The target is a nucleotide-binding protein from Herbaspirillum.

Target sequence: MAKVYISDTNIWIDFHHASLLNELFKLPFSLCCTEFVAFELDEPDLKPLIQLGLIIEPLSGEEIQQLEQLTQQHNNPSLADMSCYYLAKERQMPLLTGDGKLRTLAKNESVQVHGALWLLDQLVAHKVVLPNRAAAALQTMLDNNARLPAAECRIRFEHWN

Starting minibinder sequence: MKEIFEELKEEYFELGKIAMKIAKKYFKKTGSFELYKEFFAYYYEYANFRSEFEKIGEKDKEKLLKEFRKFLKKYEKYLEKLIKEYQ

The predicted pose of the binder on its target:
């Protein structure tokens, strides 16, 4: 059974900028998001992502009510972020995010969390992209204001040249 | 019928994008989740159409799609008022 990772909006934006969206769906695991990510995501268009294998997880009436409460409890207006965190917690799914607040919430709930650098590592490790292409993609993400830890980026640049 | 449902679903998502942007802007200005409450109410109605479309027989789907169109017109009118008030 393929493992399913739930992703926030920024992962899609970062990999769109880096021209690696197609490559993400060549990894040996599935990617999903919520319909609330679709409400926030202007670019890339959701339709091509579905055709690449993106899974859109629907919420039930009860889950919608719980999400509304959770959003108020955290005083967080991002339904995309809160819905991804909610499903990661409730369905015990690993979460893909670069947001420090979501990372902290996920850690407190013992939810596995990864970011864009981990995904680049996966692309190299599974030989979906060569190391030099991963380095170029990382540089492009940084040039487009991706907020990634500088020391961790330097380590990758040193390994990937 | 499935094609028509998907077209109406896309129309809902376009309206929902507008609704979410306004609700987020309102929250940033006021600190209030009031417009998110309405967003969730409309999302809940949409979610019911999604669920019912999968459950009912083909004869009943035409009626459901008619109700979905009626719902979308209601949502559109709500958003027109919201845009005028909070632009």
């Amino acid at each position: 059974m393929a493992k399913v990772y739930i992703s926030d909006t920024n992962i899609w934006i970062d990999f769109h900028h880096a021209s690696l969206l197609n490559e993400l769906f060549k990894l040996p695991f599935s990617l999903c998001c919520t319909e609330f990510v679709a409400f926030e995501l202007d670019e890339p268009d959701l339709k091509p992502l579905i055709q690449l294998g993106l899974i859109i997880e629907p919420l039930s009436g009860e889950e919608i009510q719980q999400l509304e409460q959770l959003t108020q409890q955290h005083n967080n207006p991002s339904l995309a972020d809160m819905s991804c965190y909610y499903l990661a917690k409730e369905r015990q799914m690993p979460l893909l995010t670069g947001d420090g607040k979501l990372r902290t919430l996920a850690k407190n709930e013992s939810v596995q969390v990864h970011g864009a650098l981990w995904l680049l590592d996966q692309l190299v490790a599974h030989k979906v992209v060569l190391p030099n292409r991963a380095a170029a993609a990382l540089q492009t993400m940084l040039d487009n204001n991706a907020r990634l830890p500088a020391a961790e980026c330097r380590i990758r640049f040193e390994h990937w040249n | 019928m499935k094609e028509i449902f998907e077209e109406l679903k896309e129309e809902y998502f376009e309206l929902g994008k507008i609704a979410m942007k306004i609700a987020k802007k309102y929250f940033k200005k006021t600190g209030s989740f009031e417009l998110y409450k309405e967003f969730f109410a409309y999302y809940y109605e949409y979610a019911n159409f999604r669920s019912e479309f999968e459950k009912i027989g083909e004869k009943d789907k035409e009626k459901l799609l008619k109700e979905f169109r009626k719902f979308l017109k209601k949502y559109e009118k709500y958003l027109e008022k919201l845009i005028k008030e909070y632009q």

All structures and binding effects described here are computed predictions, and experiments might show something different.

With F33R, the binder's predicted hold on the target is essentially unchanged. F33 sits in a binder loop and lies against target T71, Q72, N75 and N76. Arginine still touches target Q72 and adds hydrogen bonds to N75 and the T71 backbone, but binder F27 and Y36 lose contact with target P77. The gains and losses may cancel, and the starting design remains the reference for comparison.

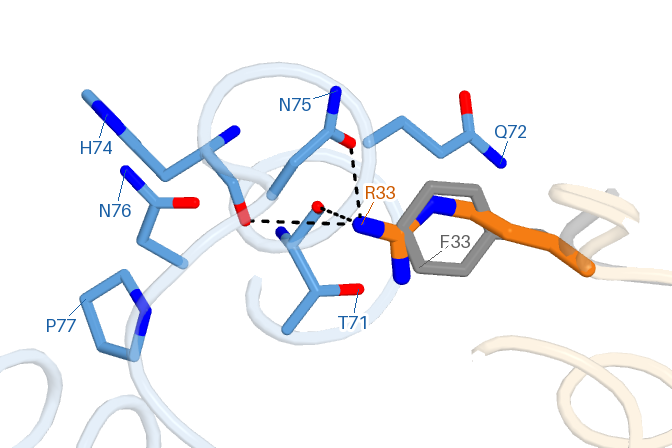
F33R near target T71, Q72, N75 and N76, with the old side chain in gray, the new one in orange and target residues in blue. Here and below, any dashes link polar atoms that lie close in one sampled model; the text follows the consensus of the predictions, so the two can differ.

Next is the binder carrying Y46D, which is predicted to bind far worse than the reference. Y46, on binder helix 2, rests against target E35 and hydrogen-bonds to it. The mutant cannot be placed reliably on the target, so its contacts are unknown. A plausible cause is that aspartate removes the ring and its hydrogen-bond donor while bringing a negative charge toward a glutamate.

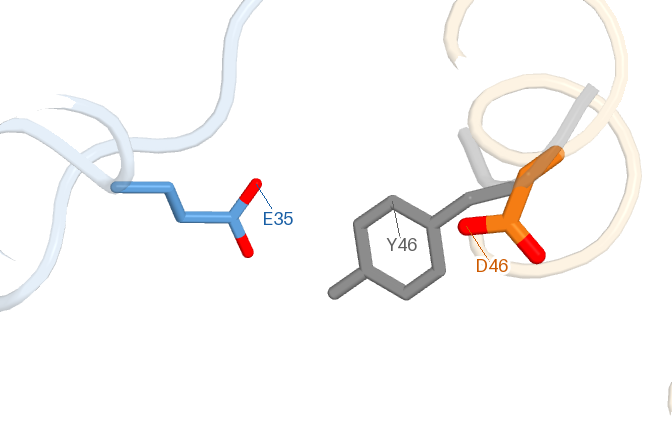
Y46D laid onto the earlier design's pose, beside target E35.

The model says Y43R greatly weakens the interface. Binder Y43, also on helix 2, sets its ring against target F36, F39 and I64 and hydrogen-bonds to target E35. Again, no dependable bound arrangement emerges. Arginine could in principle pair with the glutamate, but it is probably a poor substitute for an aromatic ring on this hydrophobic patch.

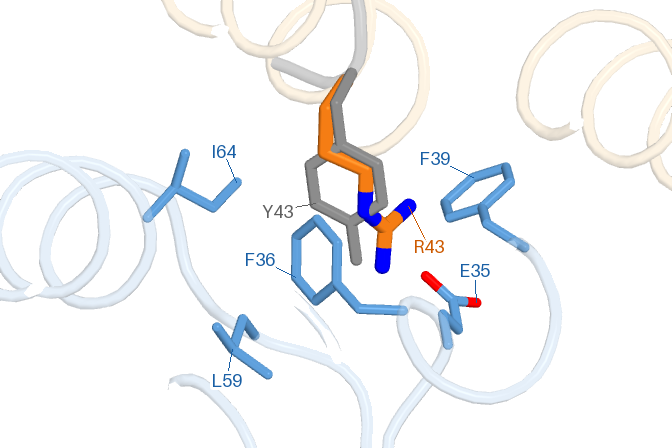
Y43R overlaid on the earlier design's pose, with target E35, F36, F39, L59 and I64.

Set against the reference, F33D comes out ahead in predicted binding. The loop gives up phenylalanine's contacts with target T71, Q72, N75 and N76, and aspartate finds no lasting partner. Elsewhere, binder F13 gains contact with target K47, binder M20 with target F36, and binder K17 forms a salt bridge to target D42, while some contacts with target F39 and P77 disappear. The benefit may therefore be indirect, through a shift in how the helices sit. The F33D mutant becomes the reference.

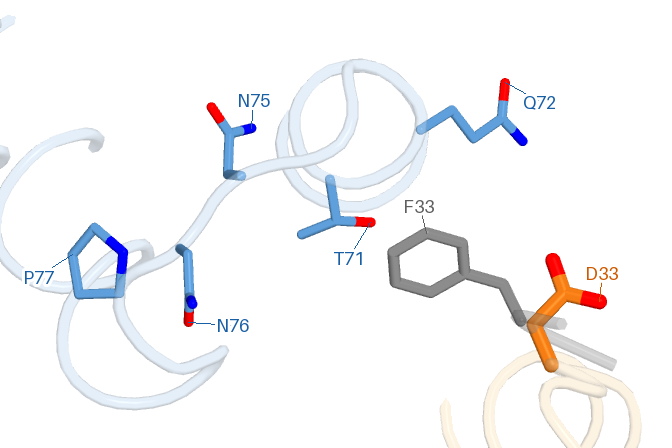
F33D with target T71, Q72, N75, N76 and P77.

For M20Y, predicted affinity stays about level with the reference. M20, on binder helix 1, nestles among target F36, F39, L79 and A80. Tyrosine lies against target F39, E40 and L79 and hydrogen-bonds to E40 and the A80 backbone. The site accommodates the ring, but the new polar bonds may only repay the lost packing and the cost of shedding water. The mutation is not adopted here.

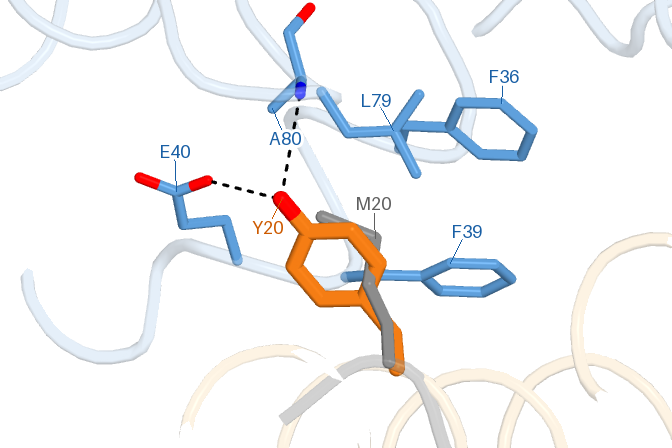
M20Y among target F36, F39, E40, L79 and A80.

The binder with Y44F/R50Y falls far behind the reference in predicted binding. Both positions are on helix 2. Y44 touches target G61, I64 and Q65, whereas phenylalanine keeps only G61. Tyrosine at binder position 50 preserves arginine's contact with target P58 but loses its hydrogen bond to the L59 backbone. Either the missing hydroxyl or the missing positive side chain could matter, and this mutant cannot separate them.

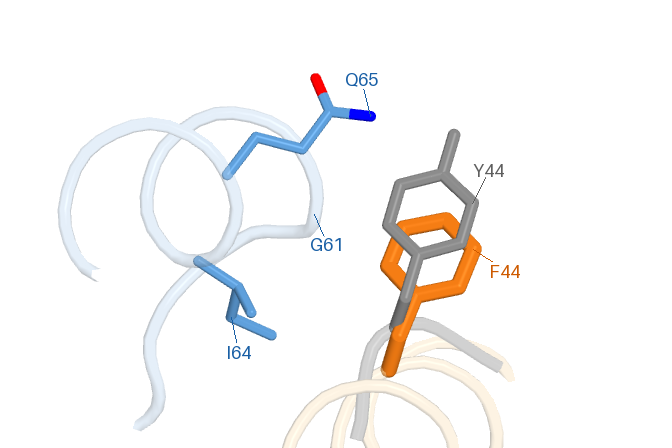
Y44F beside target G61, I64 and Q65.

With E10D, the binder's modelled grip loosens. E10, on helix 1, forms a salt bridge with target K47, and aspartate keeps it. The shorter side chain might need a less comfortable geometry to reach the lysine, and binder M20 does lose contact with target A80, but the contacts offer no clear explanation.

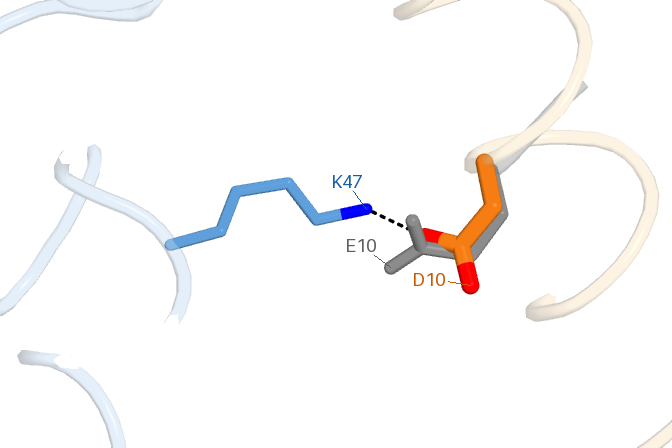
E10D next to target K47.

Here the binder carries M20Y/F40L, and it is predicted to outperform the reference. Y20 lies against target F39, E40 and L79 and hydrogen-bonds to the backbone of L79 and A80. On helix 2, L40 retains phenylalanine's contacts with target I64, E68 and L79 and adds F36. Binder K17 trades its salt bridge with target D42 for a hydrogen bond to the target L41 backbone, and binder Y12 regains target F39.

Because M20Y alone makes little difference to the same reference, the gain appears to need F40L, either by itself or together with the tyrosine. Perhaps the smaller leucine lets the helices settle more snugly around target F36 and L79. Both mutations join F33D in the new reference.

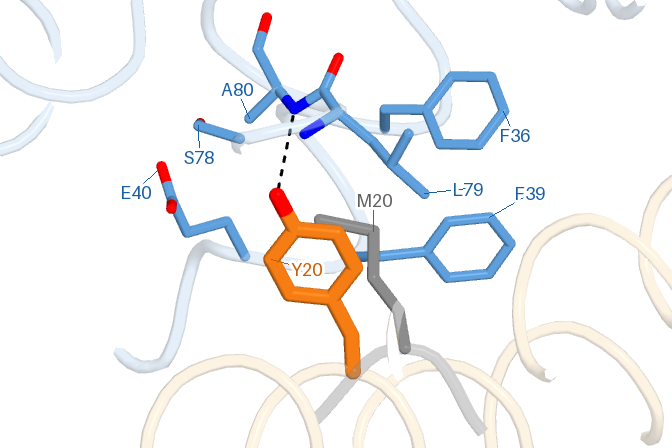
M20Y with target F36, F39, E40, S78, L79 and A80.

According to the model, Y12H leaves the interface about as strong as before. Y12, on binder helix 1, leans on target F39, which the smaller histidine only grazes. That packing seems dispensable, although a new hydrogen bond from binder Y20 to target E40 may help compensate. The reference keeps Y12.

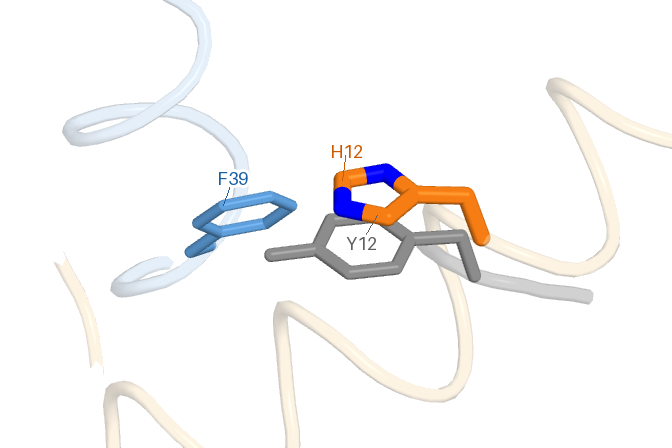
Y12H beside target F39.

Compared with the reference, F39M/Y43W is predicted to bind less well. The binder's own F39, on helix 2, fits against target F36, F39 and L79, while methionine makes no persistent contact. W43 now touches those same residues, but gives up tyrosine's contact with target I64 and its hydrogen bonds to E35 and the L59 backbone. Tryptophan seems to cover the vacated surface while leaving tyrosine's job undone, though neither mutation can be blamed alone.

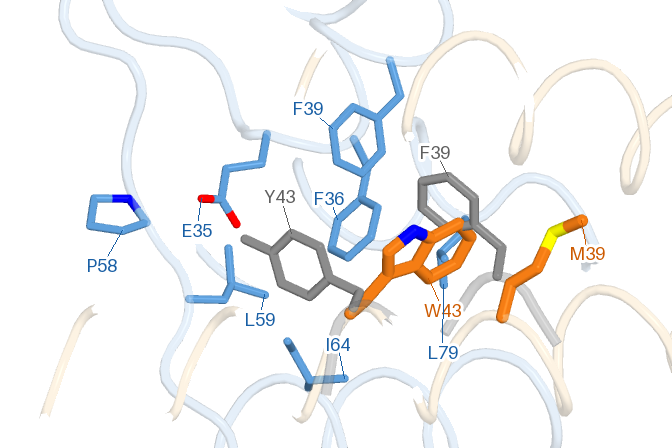
F39M/Y43W with target E35, F36, F39, L59, I64 and L79.

For Y36D, predicted affinity drops below that of the reference. Y36, on binder helix 2, covers target P77, S78 and L79. Aspartate holds none of them steadily, and binder F27 and D33 also let go of target P77. A short, charged side chain is probably ill suited to the nonpolar surfaces of proline and leucine.

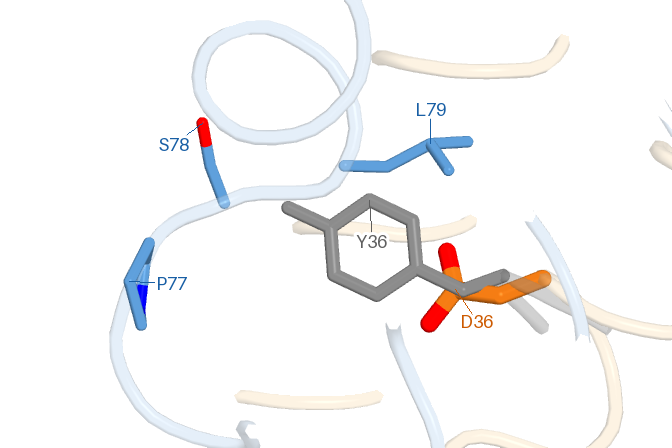
Y36D near target P77, S78 and L79.

The binder with K24H/F27Y roughly matches the reference in computed binding. On helix 1, K24 forms a salt bridge with target E40, whereas histidine merely brushes E40 and S78. Binder position 27 exchanges packing against target P77 for a hydrogen bond to the N75 backbone. Binder K17 also recovers its salt bridge to target D42, so these polar contacts may be fairly interchangeable. Neither mutation is carried forward.

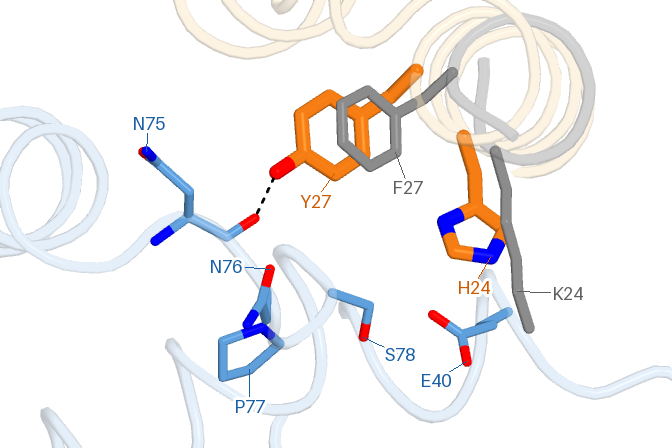
K24H/F27Y with target E40, N75, N76, P77 and S78.

With L40I/R50E, the predicted hold on the target loosens sharply. Isoleucine, which branches closer to the backbone than leucine, keeps target I64, E68 and L79 but loses F36. Glutamate at binder position 50 gives up the hydrogen bond to the target L59 backbone and puts a negative charge near target E35. Repulsion is a likely contributor, but its share cannot be separated from the altered packing.

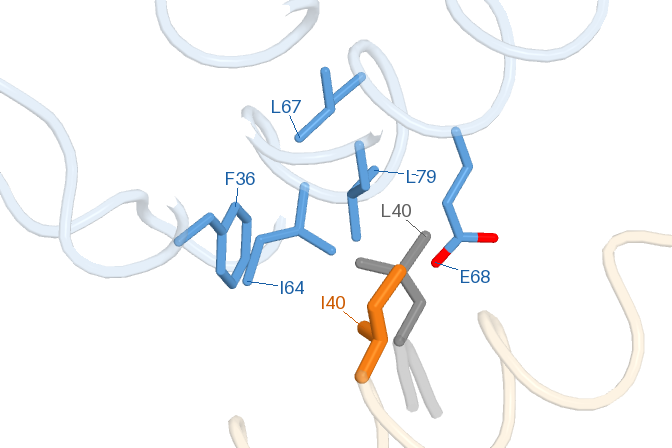
L40I among target F36, I64, L67, E68 and L79.

Now the binder carries L40F/S51E, and its predicted binding is far poorer than the reference's. Phenylalanine keeps target F36, E68 and L79 but loses I64. Binder S51, on helix 2, has no stable partner, and glutamate only skims target L59, S60 and G61. Binder Y20 loses its hydrogen bond to target A80, and a new salt bridge from binder R50 to target E35 does not rescue the mutant. Undoing F40L should cost something, but the size of the drop suggests that the added charge may also hurt.

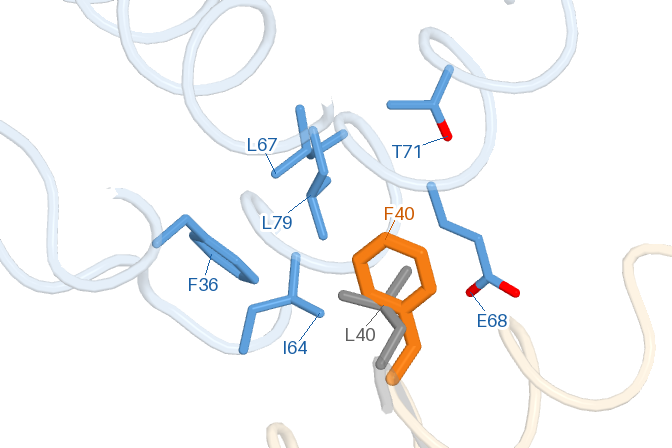
L40F with target F36, I64, L67, E68, T71 and L79.

The model finds that F27K leaves the strength of the interface largely intact. Binder F27 rests on target P77, while lysine makes only glancing contact with target N75. Binder D33 and Y36 also lose target P77, as polar contacts form with target E40 and D42. Covering the proline thus appears optional, and the reference stands.

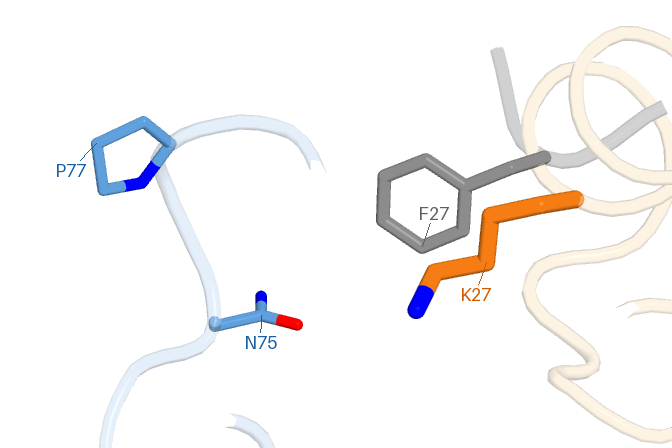
F27K near target N75 and P77.

Against the reference, K24N comes out about even in predicted binding. The short, neutral asparagine loses lysine's salt bridge and scarcely reaches target E40 and S78. As in the mutant containing K24H, binder Y20 picks up a hydrogen bond to target E40 and binder K17 pairs with target D42, which may offset the loss. K24 is retained.

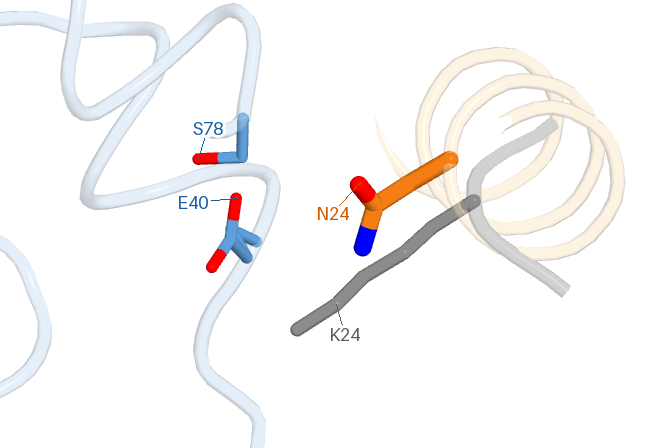
K24N beside target E40 and S78.

The best design overall is M20Y/F33D/F40L. It is predicted to bind far better than the starting design, and its interface is modelled with confidence.

Final sequence: MKEIFEELKEEYFELGKIAYKIAKKYFKKTGSDELYKEFLAYYYEYANFRSEFEKIGEKDKEKLLKEFRKFLKKYEKYLEKLIKEYQ

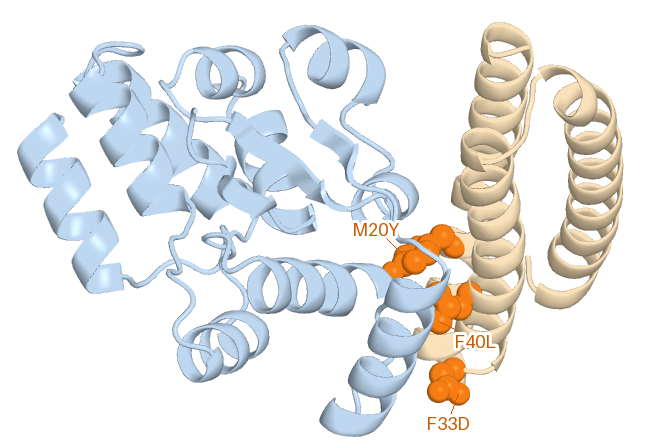
The whole final complex, with the target in pale blue, the binder in pale orange and the M20Y/F33D/F40L side chains as orange spheres.

The predictions favor a binder that covers target F36, F39, I64 and L79 with well-fitted hydrophobic side chains. Binder F13 and Y20 supply these from helix 1, and Y36, F39, L40 and Y43 from helix 2. Position 20 accepts methionine or tyrosine, and leucine is the favored choice at 40 alongside Y20. Tyrosine suits position 43, probably because it combines packing with hydrogen bonds to target E35 and the L59 backbone.

Around this core, the predictions support keeping binder E10 and Y46, and also Y44, R50 and S51, although the evidence for that last group comes from paired mutations. Loop position 33 does better with aspartate than with phenylalanine or arginine, while binder positions 12, 24 and 27 tolerate the polar replacements tried. The changes to avoid are charged residues in place of the rings at binder positions 36, 43 and 46 and, by inference, new acidic side chains facing target E35 or the stretch from L59 to G61.